# Designing a nanobody against an EarA family transcriptional activator

The target is an archaellum operon transcriptional activator of the EarA family, from Methanocella conradii.

Target sequence, possibly a single domain: MKKKDKNLGREDGNDEELLLSLQSEERRKVYIYLRLIFPAWATISEIAREIKSDYRNVLGALKGDGKRYSKKLALINVDLVEYKKGMLGRYKIYLYRAKRKG

Starting nanobody, numbered sequentially along the chain: QVQLVESGGGLVQAGGSLRLSCAASGSIIKDNRVGWYRQAPGKQRELVAAITPFDNTKYADSVKGRFTISRDNAKNTVYLQMNSLKPGDTAVYYCNLDDLLGAGGENYWGQGTQVTVSS

All structures and effects on binding described here are computed by a model, not measured.

## Asp31Leu, Pro53Gly, Leu100Gln

Each variant is built on the template, the best design so far. In the starting binder, Asp31 of CDR1 forms a salt bridge with target Arg28 and, like Pro53 of CDR2, touches target Ile32. Leu100 of CDR3 rests on target Arg35 and Leu36, its backbone hydrogen-bonded to Arg35.

With these changes in place, the target is predicted to be engaged far worse than by the template. No reliable pose emerges. Losing the salt bridge, the rigid proline or the nonpolar leucine could each be responsible.

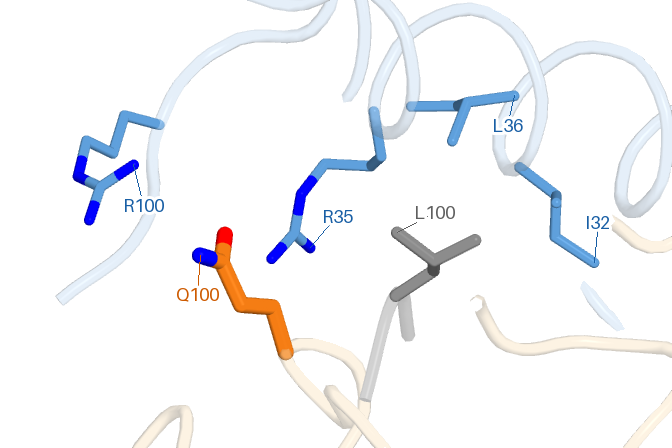
Leu100Gln overlaid on the template's pose near target Ile32, Arg35 and Leu36, with the old side chain gray, the new one orange and target residues blue. In every panel, a dashed line is a polar contact in that particular model; the text goes by what most predictions agree on, which may be fewer bonds.

## Asp99Glu, Gly102Ser, Ala103Arg

All three lie in CDR3. Asp99 only grazes target Arg35, the backbone of Gly102 hydrogen-bonds to it, and Ala103 has no lasting contact.

Should these changes be adopted, the model expects the target to be held more tightly, so this variant becomes the template. The pose shifts. Arg103 lies against target Leu80 and hydrogen-bonds to the backbone of target Val78 and Asp79, while Glu99 and Ser102 both bond to Arg35 through their backbones. Binder Pro53 gains target Leu36, and binder Leu101 trades target Tyr31 for Leu22. Arginine's reach and hydrogen-bond donors plausibly provide a new anchor, though its contribution is not isolated.

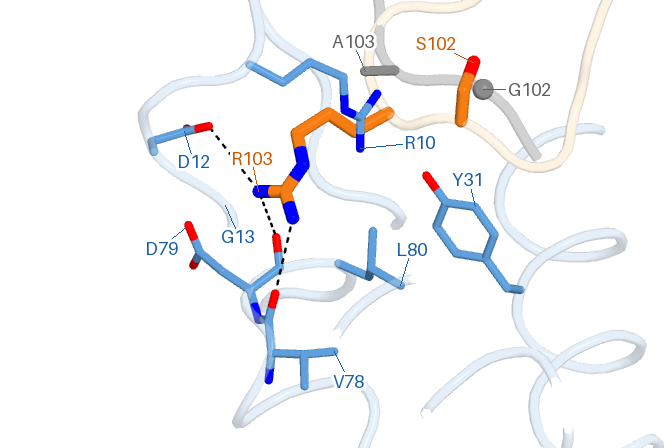
Ala103Arg and Gly102Ser near target Tyr31, Val78, Asp79 and Leu80, with the old binder overlaid on the new pose.

## Thr52Arg, Leu101Gln, Gly105Ala

In the binder, Thr52 touches target Leu36, Leu101 sits against target Leu22 and Ile32, and Gly105 brushes target Arg35 and Arg100.

Assessed against the target, this variant shows a large predicted loss in affinity. The model cannot place it with confidence. Both arginine and glutamine bring polar groups to nonpolar contacts, a likely cost.

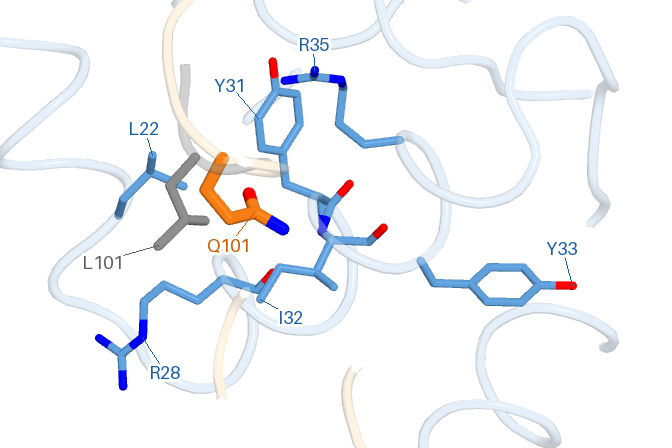
Leu101Gln overlaid on the template's pose near target Leu22, Tyr31 and Ile32.

## Asp31Gly, Leu101Phe, Ser102Asn

The template's Asp31 now touches just target Ile32. Its Leu101 contacts target Leu22 and Ile32, and the Ser102 backbone bonds to target Arg35.

With these changes, the binder is predicted to hold the target far less firmly. Its position is uncertain. Phenylalanine keeps position 101 nonpolar, so either shape matters there or the other changes do the damage.

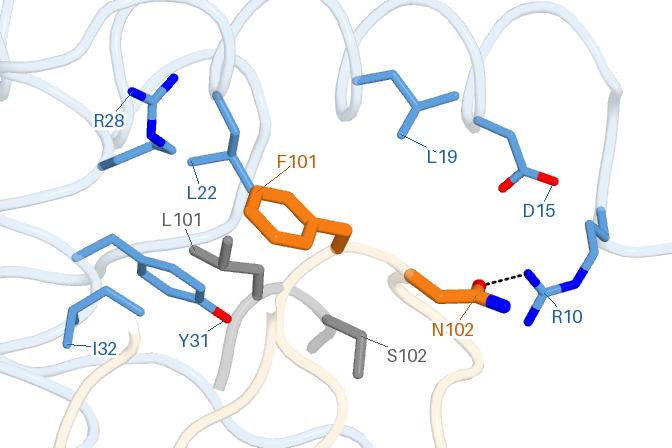
Leu101Phe and Ser102Asn near target Leu19, Leu22, Tyr31 and Ile32.

## Glu99Lys, Leu100Tyr, Gly105Arg

Binder Glu99 and Leu100 both make backbone hydrogen bonds to target Arg35, and Leu100 also lies on Arg35 and Leu36. Gly105 is at the fringe of the interface.

With these changes introduced, the computed affinity falls. Tyr100 keeps the old contacts and adds target Ile32, but Lys99 loses its bond and binder Pro53 leaves target Leu36. Arg105 forms a backbone-to-backbone hydrogen bond with target Lys101, yet presses against the like-charged target Arg100. Added positive charge beside target arginines may outweigh the new contacts.

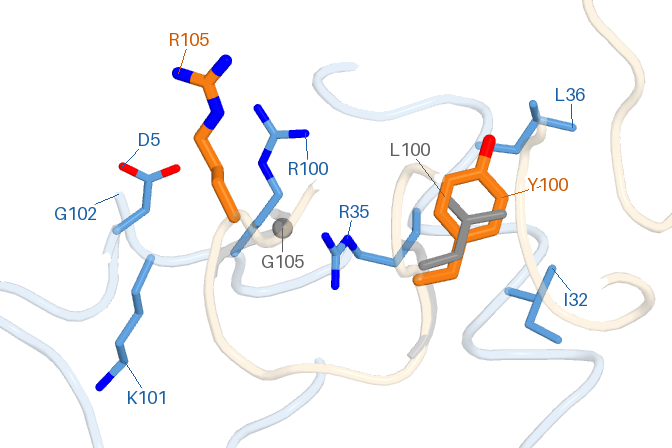
Leu100Tyr and Gly105Arg near target Ile32, Arg35, Leu36, Arg100 and Lys101.

## Ser102Gly, Arg103Ala, Gly104Ser

Two of these restore starting residues. Binder Ser102 bonds to target Arg35, Arg103 holds target Val78, Asp79 and Leu80, and Gly104 skims target Arg100.

With the three in place, the modelled engagement is worse than the template's. The pose moves, Ala103 and Ser104 find no stable partner, and binder positions 99 and 102 both lose their bonds to Arg35. This suggests that the Ser102 and Arg103 pair helps seat the whole loop.

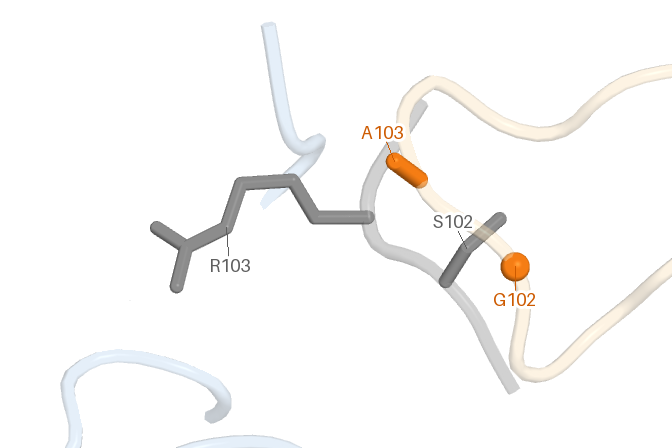
Arg103Ala and Ser102Gly, with the old binder overlaid on the new pose and no target residue near enough to draw.

## Asp31Asn, Leu100Phe, Ser102Arg

Binder Asp31 touches target Ile32, Leu100 covers target Arg35 and Leu36, and Ser102 bonds to Arg35.

Should these changes be adopted, the target is expected to be held far more weakly. No dependable pose is found. Tyrosine fitted at position 100, so an aromatic ring alone is an unlikely explanation. Removing a negative charge and adding a bulky positive one near the target's arginines is more suspect.

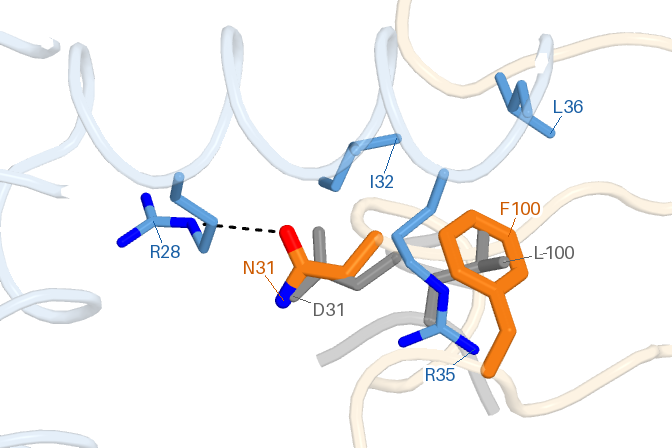
Leu100Phe and Asp31Asn near target Arg28, Ile32, Arg35 and Leu36.

## Pro53Val, Leu100Thr, Ser102Gly

Binder Pro53 rests on target Ile32 and Leu36, Leu100 on Arg35 and Leu36, and Ser102 hydrogen-bonds to Arg35.

This variant shows a large loss in predicted affinity, with no settled pose. Threonine is shorter and more polar than leucine, and valine lacks proline's hold on the backbone, so the packing around target Leu36 may suffer from both sides.

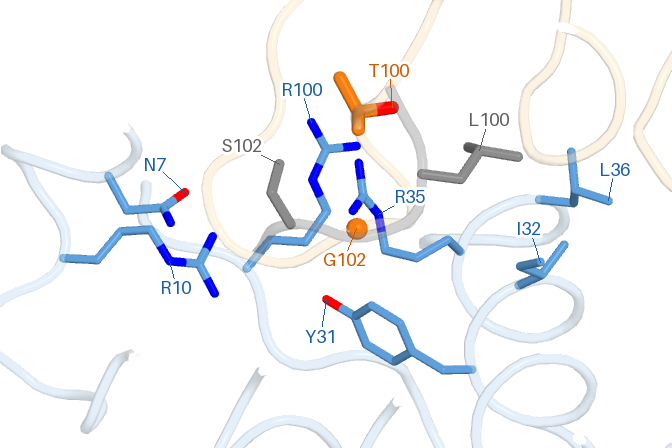
Leu100Thr and Ser102Gly overlaid on the template's pose near target Tyr31, Ile32, Arg35 and Leu36.

## Thr52Asn, Pro53Ala, Arg103Phe

Binder Thr52 and Pro53 share target Leu36, with Pro53 also on Ile32. Arg103 binds the target loop at Val78, Asp79 and Leu80.

With these changes, the binder holds the target far less firmly in the prediction. The model finds no convincing arrangement. Phenylalanine cannot donate arginine's hydrogen bonds, and the simultaneous CDR2 changes may weaken a second point of attachment.

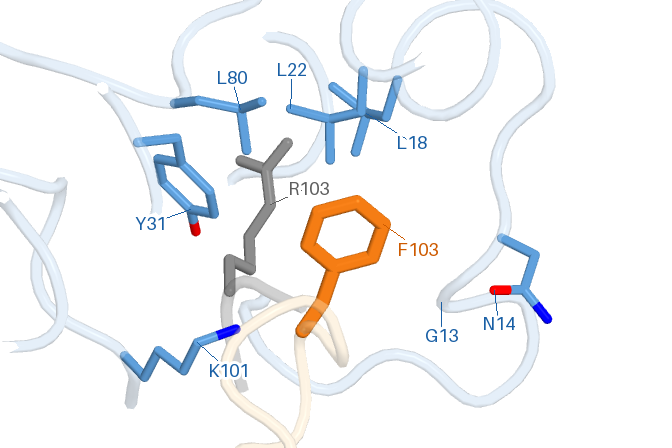
Arg103Phe near target Leu18, Leu22, Tyr31 and Leu80.

## Phe54Tyr, Leu101Tyr, Gly105Thr

Binder Phe54, in CDR2, nestles among target Ile32, Tyr33, Leu36 and Ile51. Leu101 touches target Leu22 and Ile32, while Gly105 makes only glancing contact.

With these changes introduced, predicted affinity falls steeply. The pose is unresolved. Each tyrosine brings a hydroxyl into largely nonpolar surroundings, which can be costly without a hydrogen-bond partner.

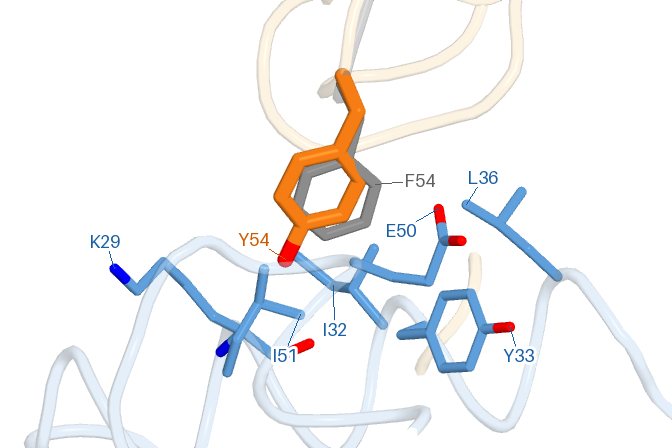
Phe54Tyr overlaid on the template's pose near target Ile32, Tyr33, Leu36 and Ile51.

## Asp31Phe, Arg33Lys, Leu100Met

In CDR1, Asp31 touches target Ile32 and Arg33 touches target Leu36. Binder Leu100 lies on target Arg35 and Leu36.

With these changes in place, the target is predicted to be engaged better, and the variant becomes the template. Phe31 lies against target Arg28, and Lys33 keeps Leu36. Met100 spans target Ile32 and Leu36 and retains the backbone bond to Arg35, although binder Pro53 loses Leu36. An aromatic face suits arginine, and flexible methionine can adapt to a nonpolar surface. Either could explain the gain.

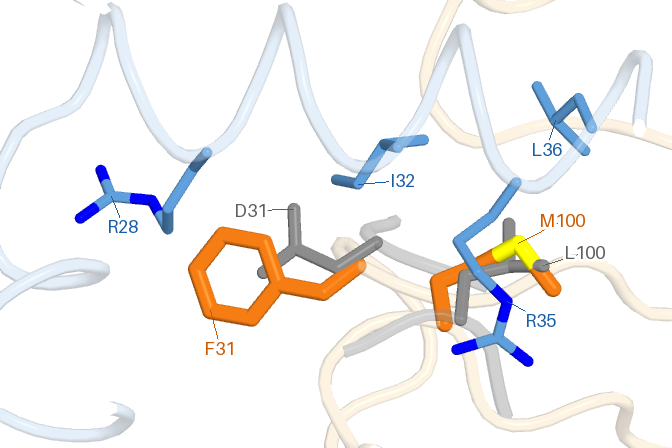
Leu100Met and Asp31Phe near target Arg28, Ile32, Arg35 and Leu36.

## Asp98Leu, Glu99Tyr, Tyr108Glu

In CDR3, Asp98 grazes target Arg35, Glu99 bonds to it through the backbone, and Tyr108 has no regular target contact.

Should these changes be adopted, the predicted hold on the target will be far weaker. The model gives no trustworthy pose. Two acidic groups disappear from beside Arg35, so lost charge complementarity or an altered loop shape may be the cause.

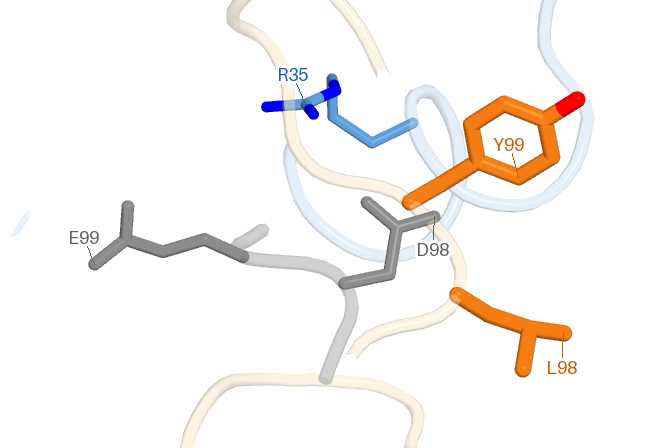
Glu99Tyr and Asp98Leu overlaid on the template's pose near target Arg35.

## Pro53Ile, Arg103Lys, Tyr108Arg

Binder Pro53 touches target Ile32, and Tyr108 has no steady partner. Arg103 now lies against target Leu18, Leu80 and Lys101 while bonding to the Val78 and Asp79 backbone.

The computed result is a large loss in affinity, without a reliable pose. Lysine keeps the charge but lacks arginine's broad array of donors. Replacing Pro53 may matter as much, since all four variants that have done so fare very poorly.

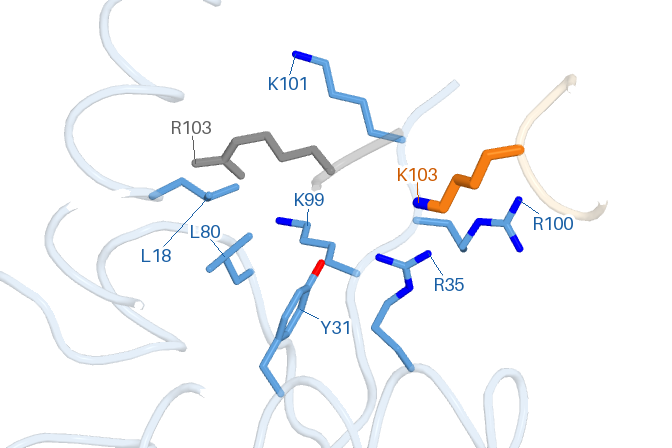
Arg103Lys overlaid on the template's pose near target Leu18, Leu80 and Lys101.

## Phe31Trp, Asp98Glu, Gly104Arg

Binder Phe31 rests on target Arg28, Asp98 brushes target Arg35, and Gly104 makes no lasting contact.

With these changes, the binder is predicted to hold the target more firmly, making this the new template. Trp31 extends across target Glu25, Arg28 and Ile32. Binder Met100 adds packing on target Arg35, and Ser102 gains a backbone bond to target Tyr31. Because Glu98 and Arg104 hardly meet the target, the larger ring is the likeliest contributor, though it is not tested alone.

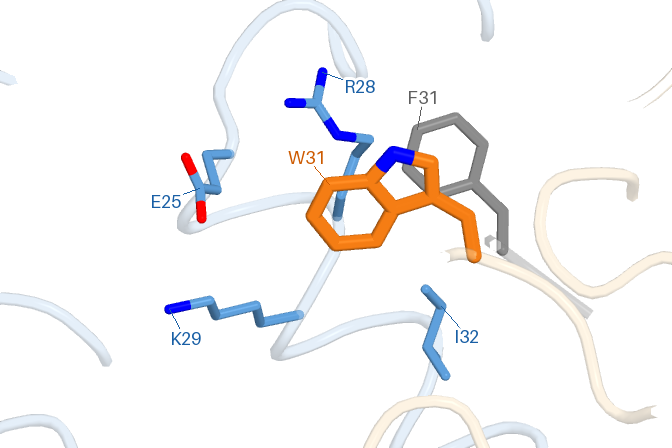
Phe31Trp near target Glu25, Arg28, Lys29 and Ile32.

## Phe54Pro, Leu101Glu, Ser102Thr

Binder Phe54 contacts target Lys29, Ile32, Tyr33, Leu36 and Ile51. Leu101 touches target Leu22, Arg28 and Ile32, and the Ser102 backbone bonds to target Tyr31 and Arg35.

With these changes introduced, modelled affinity drops sharply. No clear pose remains. Proline cannot cover the same surface as phenylalanine, and glutamate puts a charge against leucine and isoleucine, so two nonpolar anchors are probably compromised.

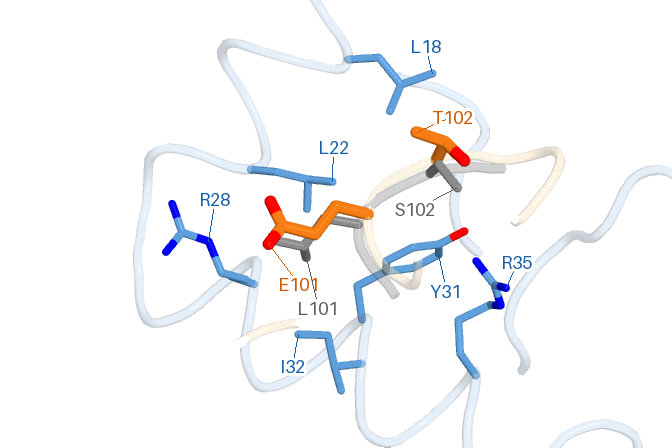
Leu101Glu and Ser102Thr near target Leu22, Arg28, Tyr31, Ile32 and Arg35.

## Met100Leu, Ser102Tyr, Arg104Tyr

Binder Met100 covers target Ile32, Arg35 and Leu36. It bonds to Arg35, as does Ser102, which also bonds to target Tyr31. Arg104 skims target Arg100.

With these changes in place, predicted engagement is far worse than the template's. The pose shifts, with Tyr102 on target Leu19 and Leu22, Tyr104 on Arg35, and binder Leu101 reaching Tyr31. However, binder positions 99, 100, 102 and 103 all lose their hydrogen bonds. The bulky rings seem to displace the loop, and the new packing does not compensate.

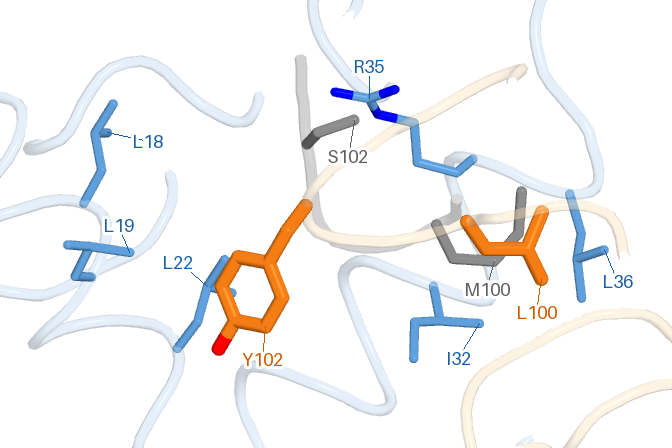
Met100Leu and Ser102Tyr near target Leu19, Leu22, Ile32, Arg35 and Leu36.

## Phe54Gly, Leu101Ile, Gly105Asn

Binder Phe54 fills the patch around target Tyr33 and Ile51, Leu101 meets target Leu22, Arg28 and Ile32, and Gly105 grazes target Arg35.

Should these changes be adopted, the target is expected to be held much more weakly. The binder cannot be placed reliably. Removing the Phe54 ring is the obvious suspect, which leaves the milder isoleucine change hard to judge.

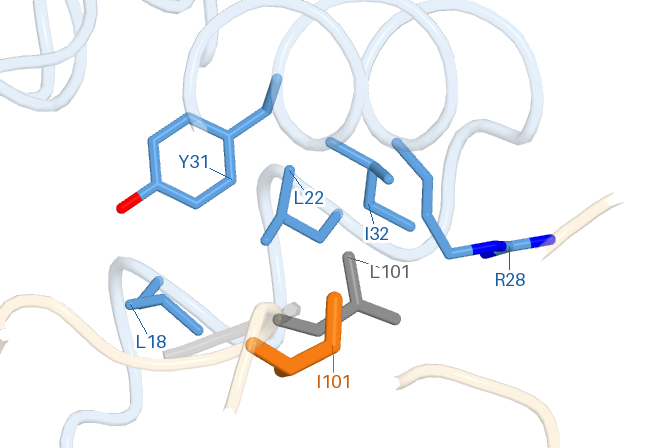
Leu101Ile near target Leu22, Arg28, Tyr31 and Ile32.

## Trp31Tyr, Glu99Asp, Met100Leu

Binder Trp31 spans target Glu25, Arg28 and Ile32. Glu99 and Met100 bond to target Arg35, and Met100 also covers Ile32, Arg35 and Leu36.

This variant shows a predicted loss in affinity. Leu100 keeps methionine's contacts and binder Pro53 regains Leu36, but Tyr31 reaches only target Arg28, albeit with a hydrogen bond, and Asp99 loses its bond. Binder Leu101, Ser102 and Arg103 lose target Leu22, Tyr31 and Asp79, respectively. The smaller ring and shorter acid may loosen the fit together.

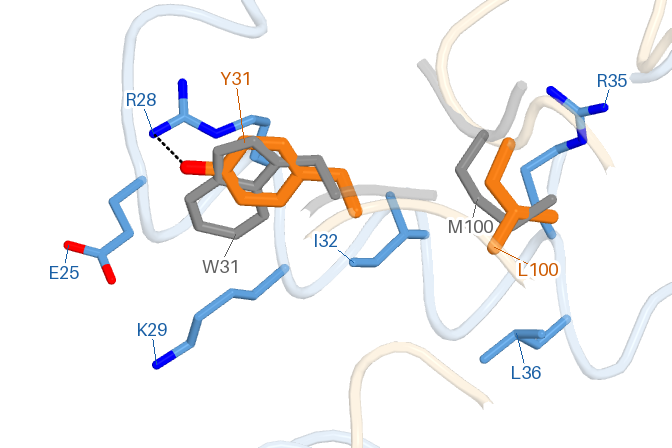
Met100Leu and Trp31Tyr near target Glu25, Arg28, Ile32, Arg35 and Leu36.

## Glu99Asp, Arg103Phe, Arg104Asp

Binder Glu99 bonds to target Arg35. Arg103 rests on target Leu18 and Leu80 and bonds to the Val78 and Asp79 backbone, while Arg104 is peripheral.

With these changes, the binder is computed to hold the target less firmly. Phe103 preserves the packing without the hydrogen bonds, Asp99 again loses its bond, and Asp104 finds no partner. Binder Trp31 adds target Lys29, but Leu101 loses target Leu22 and Ser102 loses target Tyr31. Packing alone appears to be a poor substitute at position 103.

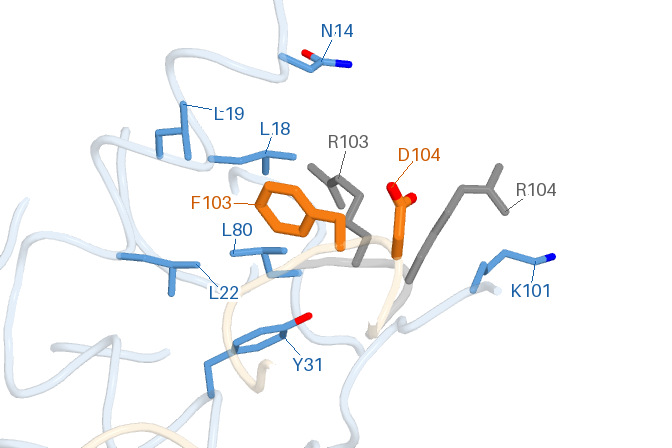
Arg103Phe and Arg104Asp near target Leu18, Leu22, Leu80 and Lys101.

## The resulting design and the target's preferences

The best design is the template carrying Asp31Trp, Arg33Lys, Asp98Glu, Asp99Glu, Leu100Met, Gly102Ser, Ala103Arg and Gly104Arg. It is predicted to bind far better than the starting nanobody, with moderate confidence in the modelled interface.

Final sequence: QVQLVESGGGLVQAGGSLRLSCAASGSIIKWNKVGWYRQAPGKQRELVAAITPFDNTKYADSVKGRFTISRDNAKNTVYLQMNSLKPGDTAVYYCNLEEMLSRRGENYWGQGTQVTVSS

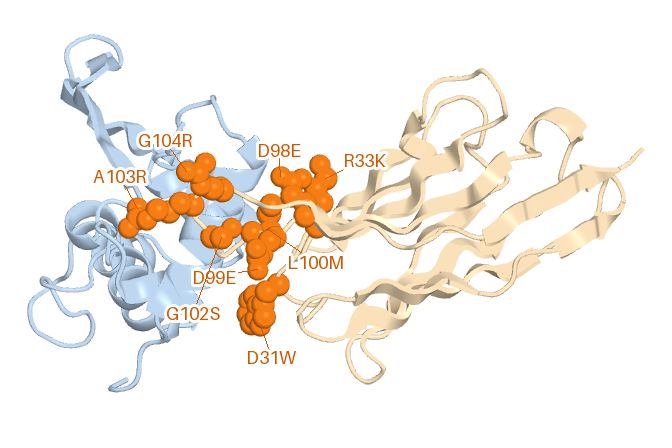
The whole final complex, with the target pale blue, the binder pale orange and side chains that differ from the start shown as orange spheres.

Because changes always come in threes, each preference is an inference. The predictions favor covering the target's helical surface around Ile32 and Leu36 with tryptophan at binder position 31, proline at 53, phenylalanine at 54, methionine or perhaps leucine at 100, and leucine at 101. Binder Thr52 and Lys33 complete the contact with target Leu36.

They also favor a CDR3 whose backbone can hydrogen-bond to target Arg35 and Tyr31, with glutamate at 99 and a small serine at 102. Arginine suits binder position 103, where it both packs against target Leu18 and Leu80 and bonds to the Val78 and Asp79 backbone.

The predictions disfavor polar replacements at binder positions 100 and 101, bulk at 102, loss of Pro53 or Phe54, and positive charge pressed against the target's arginines. Extra packing is not favored when it costs the CDR3 its hydrogen bonds.